Mutating a nanobody against Halanaerobium glutaredoxin

The target was glutaredoxin from Halanaerobium, possibly one domain of the protein: MSLIGKIKNMINQKKIIYSSEVCSDCQLAEKFFKNNKIDIEIKHIENQENRKELKKRHGKVLVPTIILGNDKFIGFEQNKDMIKKKLNL

The starting binder was a 123-residue nanobody: QVQLVETGGGLVQAGGSLRLSCAASGSVFSISYMGWFRQAPGKEREFVATINWRSGSTYYADSVKGRFTISRDNGKNMVYLQMHSLKPEDTAIYYCAAILNGFTVFAEDYDYWGQGTQVTVSS

Structure prediction before any mutation:
């Protein structure tokens, strides 16, 4: 596997949720990932560094922002079917 | 394209009540959250309350929790802020705001804004 291929493979496996303890849609998303045993990195925006990272990389501090490989979903419930499809669920 | 128009502001004695209204028009089916912000003279615009357009779930700033209630009427595309036990520190211009995706309490991330309505609470 080439260096470019290894980088693409790591990106395709990346799973991150930017989340908040006070956001009901965020909590539903976290519960969904836990119940389906999805290994996803949870970054709560109550942490200032996570908030700055989200703003820098994605332009706005919107939660939940769900990163699944090359795909980005803003909002969980409105994207649930597409998220399930991406995760082969 | 969403347009927001606030009404219901005015002068009220401390301890009194007011109900603010926000009429939404245009592409209202695209709204994810509606909320209220306020700005006192010389201060930054601060979050007051938000309501999930689809579910009705609400979230409040600590300073207004238990005194203010945000609600919506789906049939009329209206959002309300019922304010009770008003204090002089609630004096501000109140803004209705809408966001199309996600949840935030940060004013800079809301997409659409009304022109604001003045609330003045006298002691």
């Amino acid at each position: 596997m080439s260096l470019i291929g290894k980088i693409k493979n790591m990106i395709n496996q990346k799973k991150i949720i930017y989340s908040s303890e006070v956001c009901s849609d965020c909590q539903l998303a976290e519960k969904f990932f836990k119940n389906n045993k999805i290994d996803i990195e949870i970054k709560h925006i109550e942490n200032q560094e996570n908030r700055k990272e989200l703003k820098k990389r994605h332009g706005k501090v919107l939660v939940p922002t769900i990163i699944l490989g090359n795909d980005k979903f803003i909002g969980f419930e409105q994207n649930k079917d597409m998220i399930k499809k991406k995760l082969n669920l | 394209q969403v347009q927001l128009v606030e009404t219901g502001g005015g002068l009220v004695q401390a301890g009194g009540s007011l109900r603010l209204s926000c009429a939404a028009s245009g592409s209202v089916f695209s709204i994810s959250y509606m909320g209220w912000f306020r700005q006192a003279p010389g201060k930054e615009r601060e979050f007051v309350a938000t309501i999930n357009w689809r579910s009705g779930s609400t979230y409040y700033a600590d300073s207004v929790k238990g005194r203010f209630t945000i609600s919506r009427d789906n049939g009329k595309n209206m959002v309300y802020l019922q304010m009770h036990s008003l204090k002089p520190e609630d004096t501000a211009i109140y803004y209705c705001a809408a966001i199309l995706n996600g949840f935030t309490v940060f004013a800079e991330d809301y997409d659409y804004w009304g022109q604001g309505t003045q609330v003045t609470v006298s002691s």

The site consisted mostly of target loop residues: V22 and C23, the stretch from G59 to V63, and Q78. Helices contributed S24, R51 and K55, and a strand contributed I74. It thus offered nonpolar side chains, exposed backbone and several positive charges.

The nanobody, numbered sequentially here rather than by an antibody scheme, approached mainly through CDR3. Its F103 lay against target C23 and V63, I99 and T104 against L62, N101 against I74, and F106 against R51 and V61. Binder E108 and D111 formed salt bridges with target K55 and K60, while D109 hydrogen-bonded to the backbone of V61. From CDR2, Y59 rested on target V22.

Each variant was compared with the reference, meaning the best design up to that point. All structures and binding effects described here, however plausible, were computed rather than measured.

1. With Y to S at position 59 in place, predicted binding stayed level. This CDR2 tyrosine had rested on target V22, whereas serine hydrogen-bonded to that residue's backbone, and binder I99 lost contact with target L62. The new polar bond may have offset the lost packing. The starting design remained the reference.

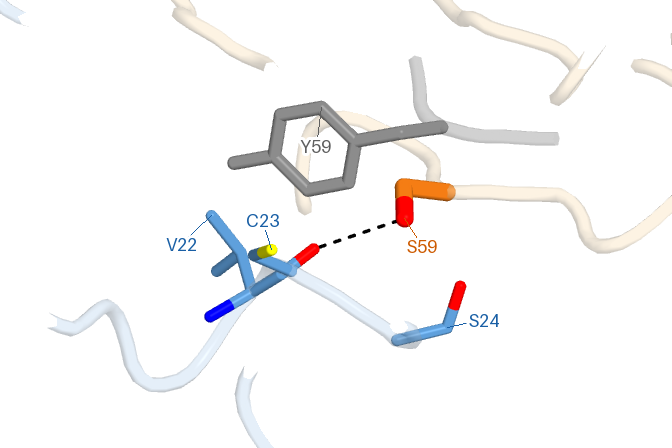
Y to S at position 59 is shown near target V22, C23 and S24, with the old side chain gray, the new one orange and target residues blue. Dashes in these pictures mark polar contacts in a single prediction; the description keeps to bonds found in a majority of the models.

2. Once N to Q at position 101 was made, the binder was predicted to grip the target far more tightly than the reference did. In CDR3, asparagine had touched target I74 and hydrogen-bonded to Q78. Glutamine kept only the I74 contact, and binder I99 slipped from target L62. The contacts did not explain the gain, though an extra methylene may have fitted better against I74. This variant became the reference.

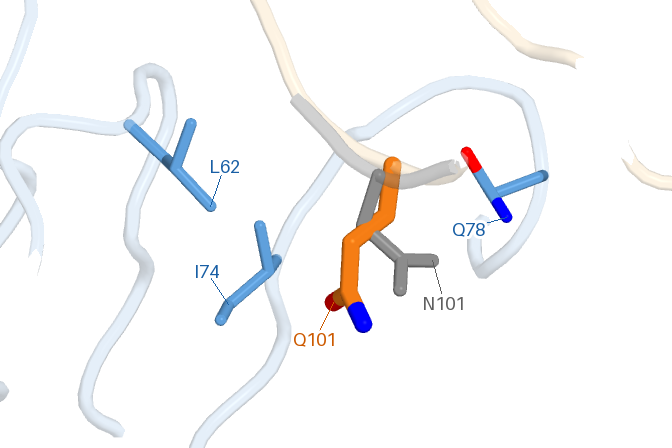
N to Q at position 101, with target L62, I74 and Q78.

3. Q to E at position 101 likely left complex formation unaffected. Glutamate lay against target I74 just as glutamine had. The two are nearly the same shape, which suggested that reach mattered more here than the choice of amide or acid. Glutamine was retained.

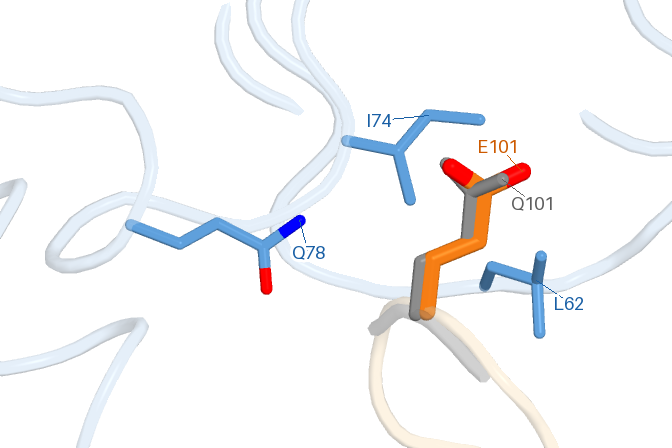
Q to E at position 101, with target L62, I74 and Q78.

4. When M to I at position 34 went ahead, the reference was outperformed in predicted binding. Neither residue at this CDR1 position made steady contact with the target, and the salt bridge from binder E108 to target K55 disappeared. Position 34 usually points into a nanobody's core, so branched isoleucine may have helped indirectly by supporting the loops. The mutation was carried forward.

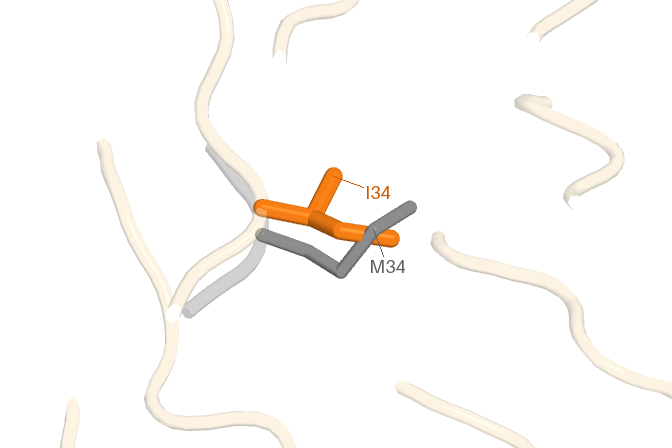
M to I at position 34, with no target residue near enough to draw.

5. With S to A at position 32 in place, predicted binding rose. Neither side chain, again in CDR1, touched the target consistently, so no contact accounted for the improvement. Removing the hydroxyl may have altered the loop's preferred shape. Alanine joined the reference.

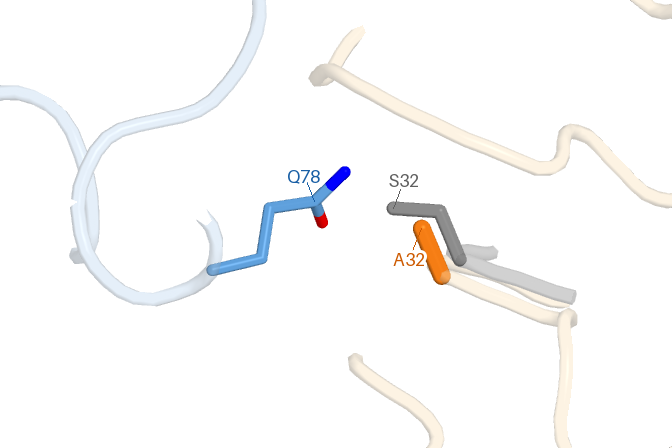
S to A at position 32, with target Q78.

6. Once Y to N at position 33 was made, the modelled binder held the target more tightly than the reference did. The CDR1 tyrosine had only grazed target D25, and asparagine made no lasting contact. Perhaps the bulky ring had been a mild obstruction at the edge of the site. This variant became the reference.

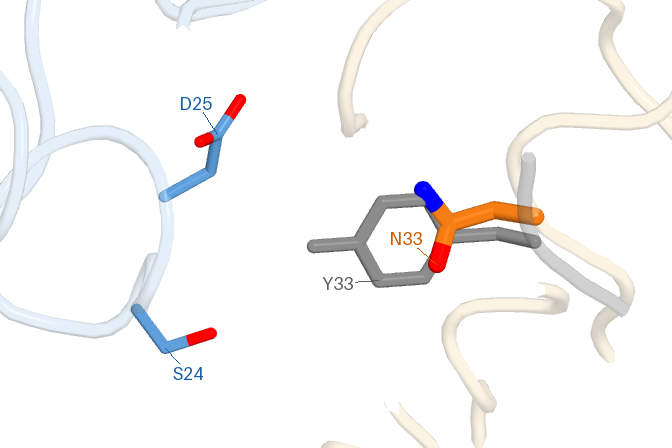
Y to N at position 33, with target S24 and D25.

7. Y to H at position 59 likely made little difference to complex formation. Histidine's smaller ring rested on target V22 as tyrosine's had. Together with the serine variant, this suggested that a large ring was dispensable here. The reference kept tyrosine.

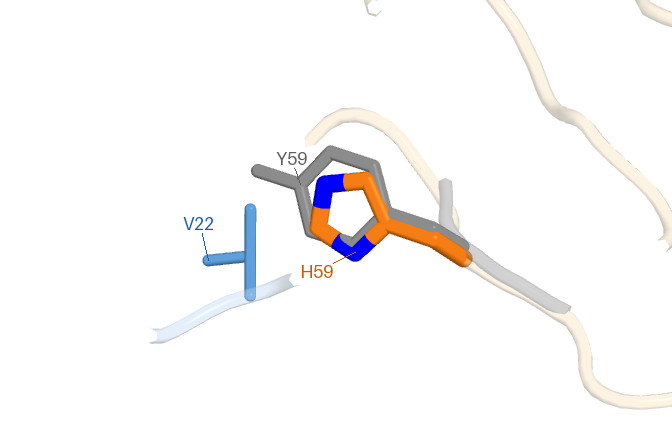
Y to H at position 59, with target V22.

8. When R to K at position 54 went ahead, the reference was matched in predicted binding. This CDR2 arginine had leaned on target Q78, while lysine kept the charge but found no steady partner. The contact therefore seemed to contribute little, and arginine stayed.

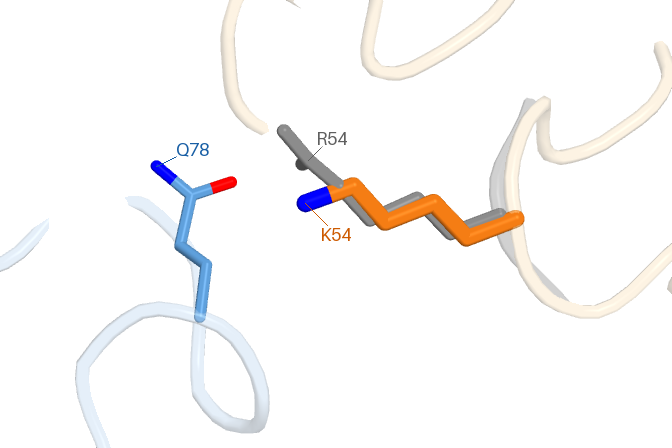
R to K at position 54, with target Q78.

9. With D to A at position 109 in place, predicted binding fell. In the reference, this CDR3 aspartate formed a salt bridge with target K55, lay against K60 and hydrogen-bonded to the backbone of V61. Alanine preserved only the K60 contact. The loss probably reflected the missing carboxylate, which could both pair with a lysine and accept a backbone hydrogen bond. The mutation was dropped.

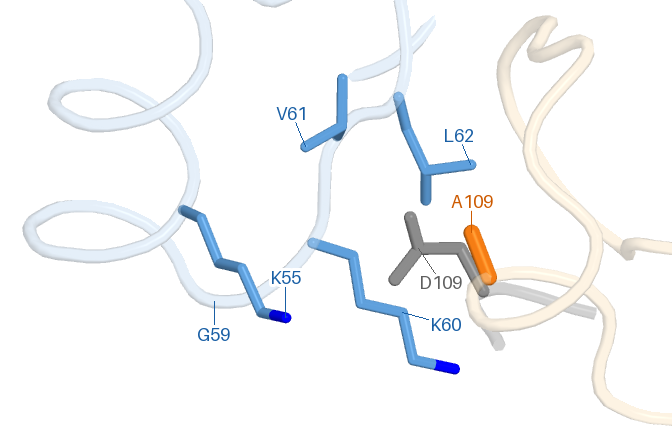
D to A at position 109, with target K55, K60, V61 and their neighbors.

10. Once Y to K at position 59 was made, the binder was expected to grip the target far more loosely than the reference did. Lysine still touched target V22, but binder F103 no longer did. Since serine and histidine had been tolerated, losing tyrosine was an unlikely cause. A full positive charge on a long chain may have been unsuited to the nonpolar valine and disturbed the packing around it. Tyrosine stayed.

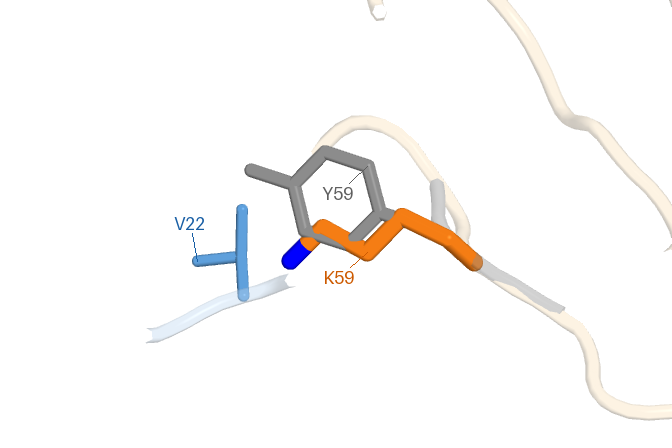
Y to K at position 59, with target V22.

11. I to E at position 99 likely disfavored complex formation, and strongly. This CDR3 isoleucine had only brushed target L62. Glutamate made fuller contact with it, and binder R54 gained a hydrogen bond to target Q78. Those additions may have been outweighed by the cost of stripping water from a charge beside a leucine. The reference was unchanged.

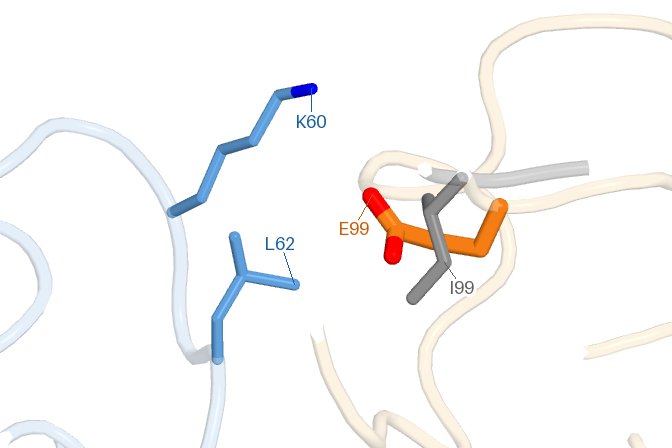
I to E at position 99, with target K60 and L62.

12. When F to Y at position 106 went ahead, the variant equalled the reference in predicted binding. Both rings at this CDR3 position lay against target R51 and V61. The added hydroxyl apparently had room but no useful partner, and phenylalanine was retained.

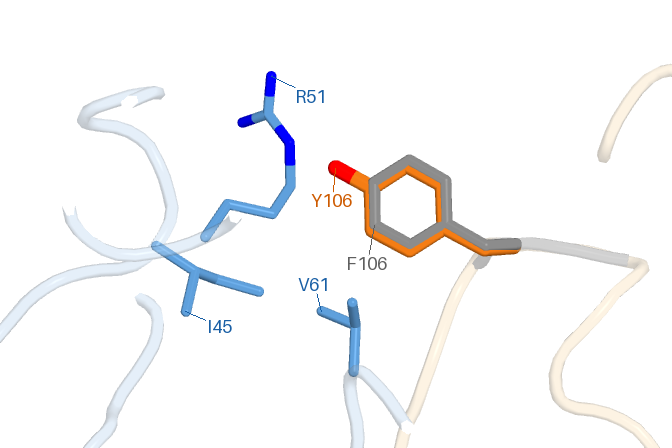
F to Y at position 106, with target I45, R51 and V61.

13. With D to L at position 109 in place, predicted binding fell sharply. Leucine touched target L62 but gave up the aspartate's contacts with K55, K60 and V61. Binder S57 also lost a hydrogen bond to target S24, T104 lost one to the V61 backbone, and F106 left R51. Nonpolar bulk in this polar spot seemed to unsettle the wider interface, going beyond alanine's local loss. Aspartate stayed.

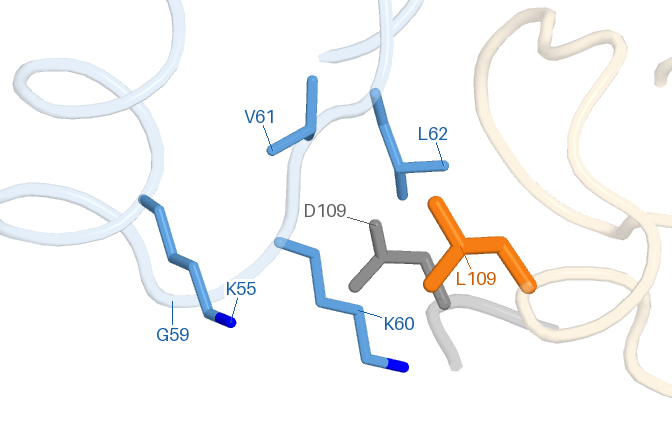
D to L at position 109, with target K55, K60, V61 and L62.

14. Once D to E at position 109 was made, the modelled binder held the target about as tightly as the reference did. Glutamate preserved the salt bridge to target K55, the K60 contact and the hydrogen bond to the V61 backbone, and added packing against V61. The carboxylate appeared to matter more than its exact reach. The reference kept aspartate.

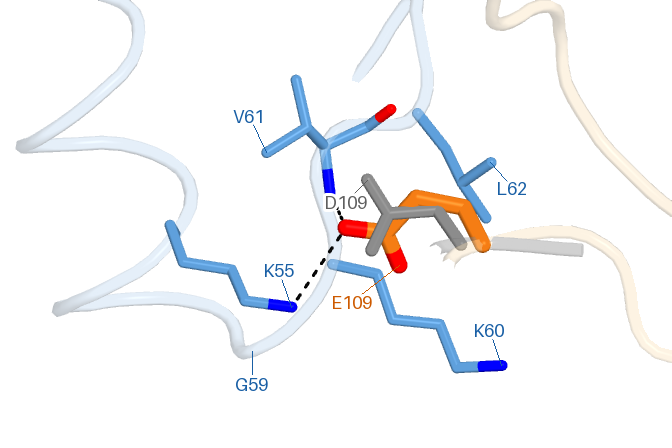
D to E at position 109, with target K55, K60, V61 and their neighbors.

15. F to Y at position 103 likely weighed heavily against complex formation. This CDR3 phenylalanine had nestled against target V22, C23 and V63, with a backbone-to-backbone hydrogen bond to V63. Tyrosine kept all but the V22 contact. Unlike at position 106, the hydroxyl probably fitted poorly in these nonpolar surroundings and displaced the ring. The mutation was discarded.

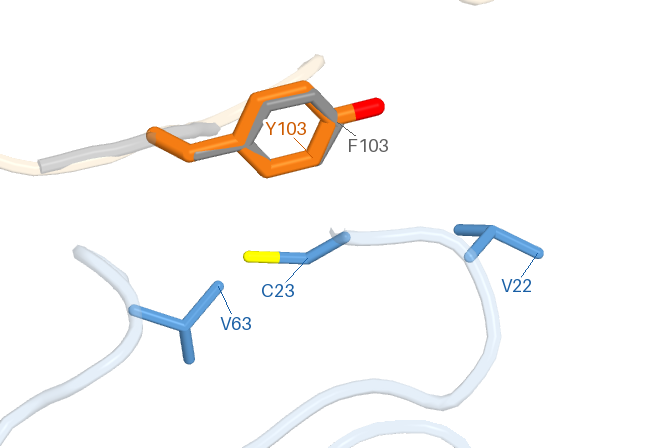
F to Y at position 103, with target V22, C23 and V63.

16. When D to R at position 109 went ahead, the reference remained by far the better predicted binder. The variant could not be placed reliably on the target, so its contacts were unknown. Repulsion was a plausible cause, since a positive charge replaced an acid that had sat by target K55 and K60. Aspartate was retained.

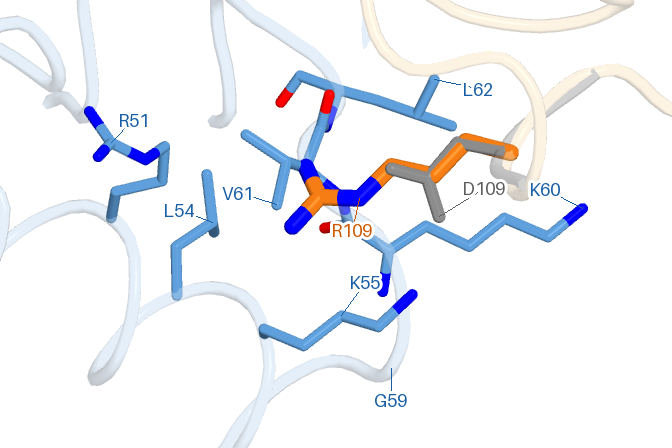
D to R at position 109, laid onto the earlier design's pose, with target R51, K55, K60, V61 and their neighbors.

17. With Q to G at position 101 in place, predicted binding dropped steeply. Glutamine had rested on target I74, whereas glycine only skimmed L62, I74 and Q78. Removing the side chain probably left a gap and may have loosened CDR3, consistent with the preference for glutamine or glutamate over shorter asparagine. Glutamine stayed.

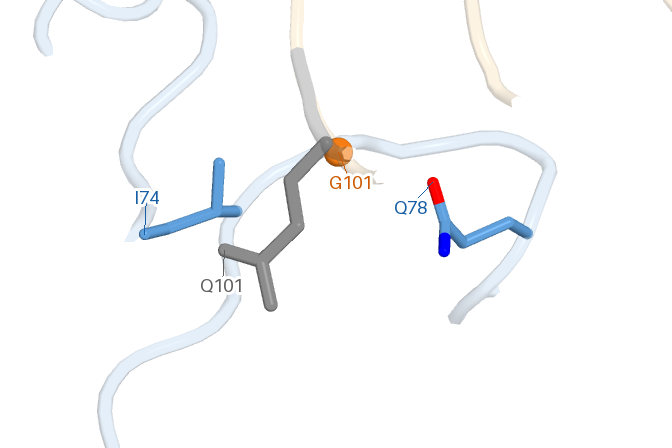
Q to G at position 101, with target I74 and Q78.

The best design overall was variant 6, which combined S to A at position 32, Y to N at position 33, M to I at position 34 and N to Q at position 101. It was predicted to bind far better than the starting nanobody, and its interface was modelled with confidence.

Its sequence was: QVQLVETGGGLVQAGGSLRLSCAASGSVFSIANIGWFRQAPGKEREFVATINWRSGSTYYADSVKGRFTISRDNGKNMVYLQMHSLKPEDTAIYYCAAILQGFTVFAEDYDYWGQGTQVTVSS

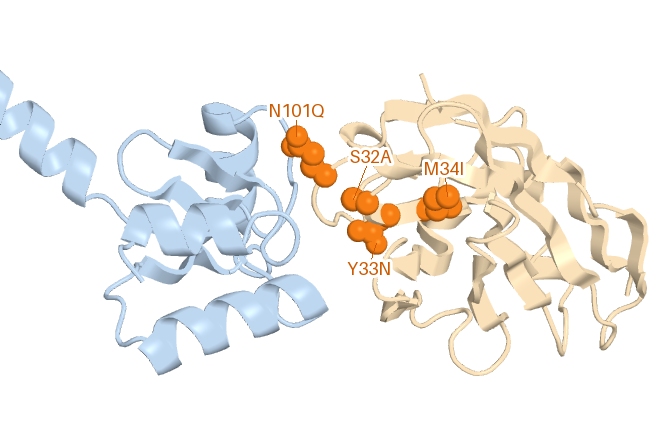
The final complex, with the target pale blue, the binder pale orange and the side chains that differ from the start as orange spheres.

Taken together, the predictions favored an interface carried by CDR3. The binder did best with phenylalanine at 103 against target V22, C23 and V63, glutamine or glutamate at 101 against I74, and either acid at 109 to engage K55 and the V61 backbone. Position 106 accepted phenylalanine or tyrosine over target R51 and V61. Binder T104 and D111 also contacted the target, at V61 and L62 and at K60 respectively, but were never varied.

Outside CDR3, the predictions favored A32, N33 and I34, although none held a steady target contact, and they tolerated serine or histidine at 59 and lysine at 54. They argued against lysine at 59, glutamate at 99, glycine at 101, a hydroxyl on the ring at 103, and any loss or reversal of the negative charge at 109.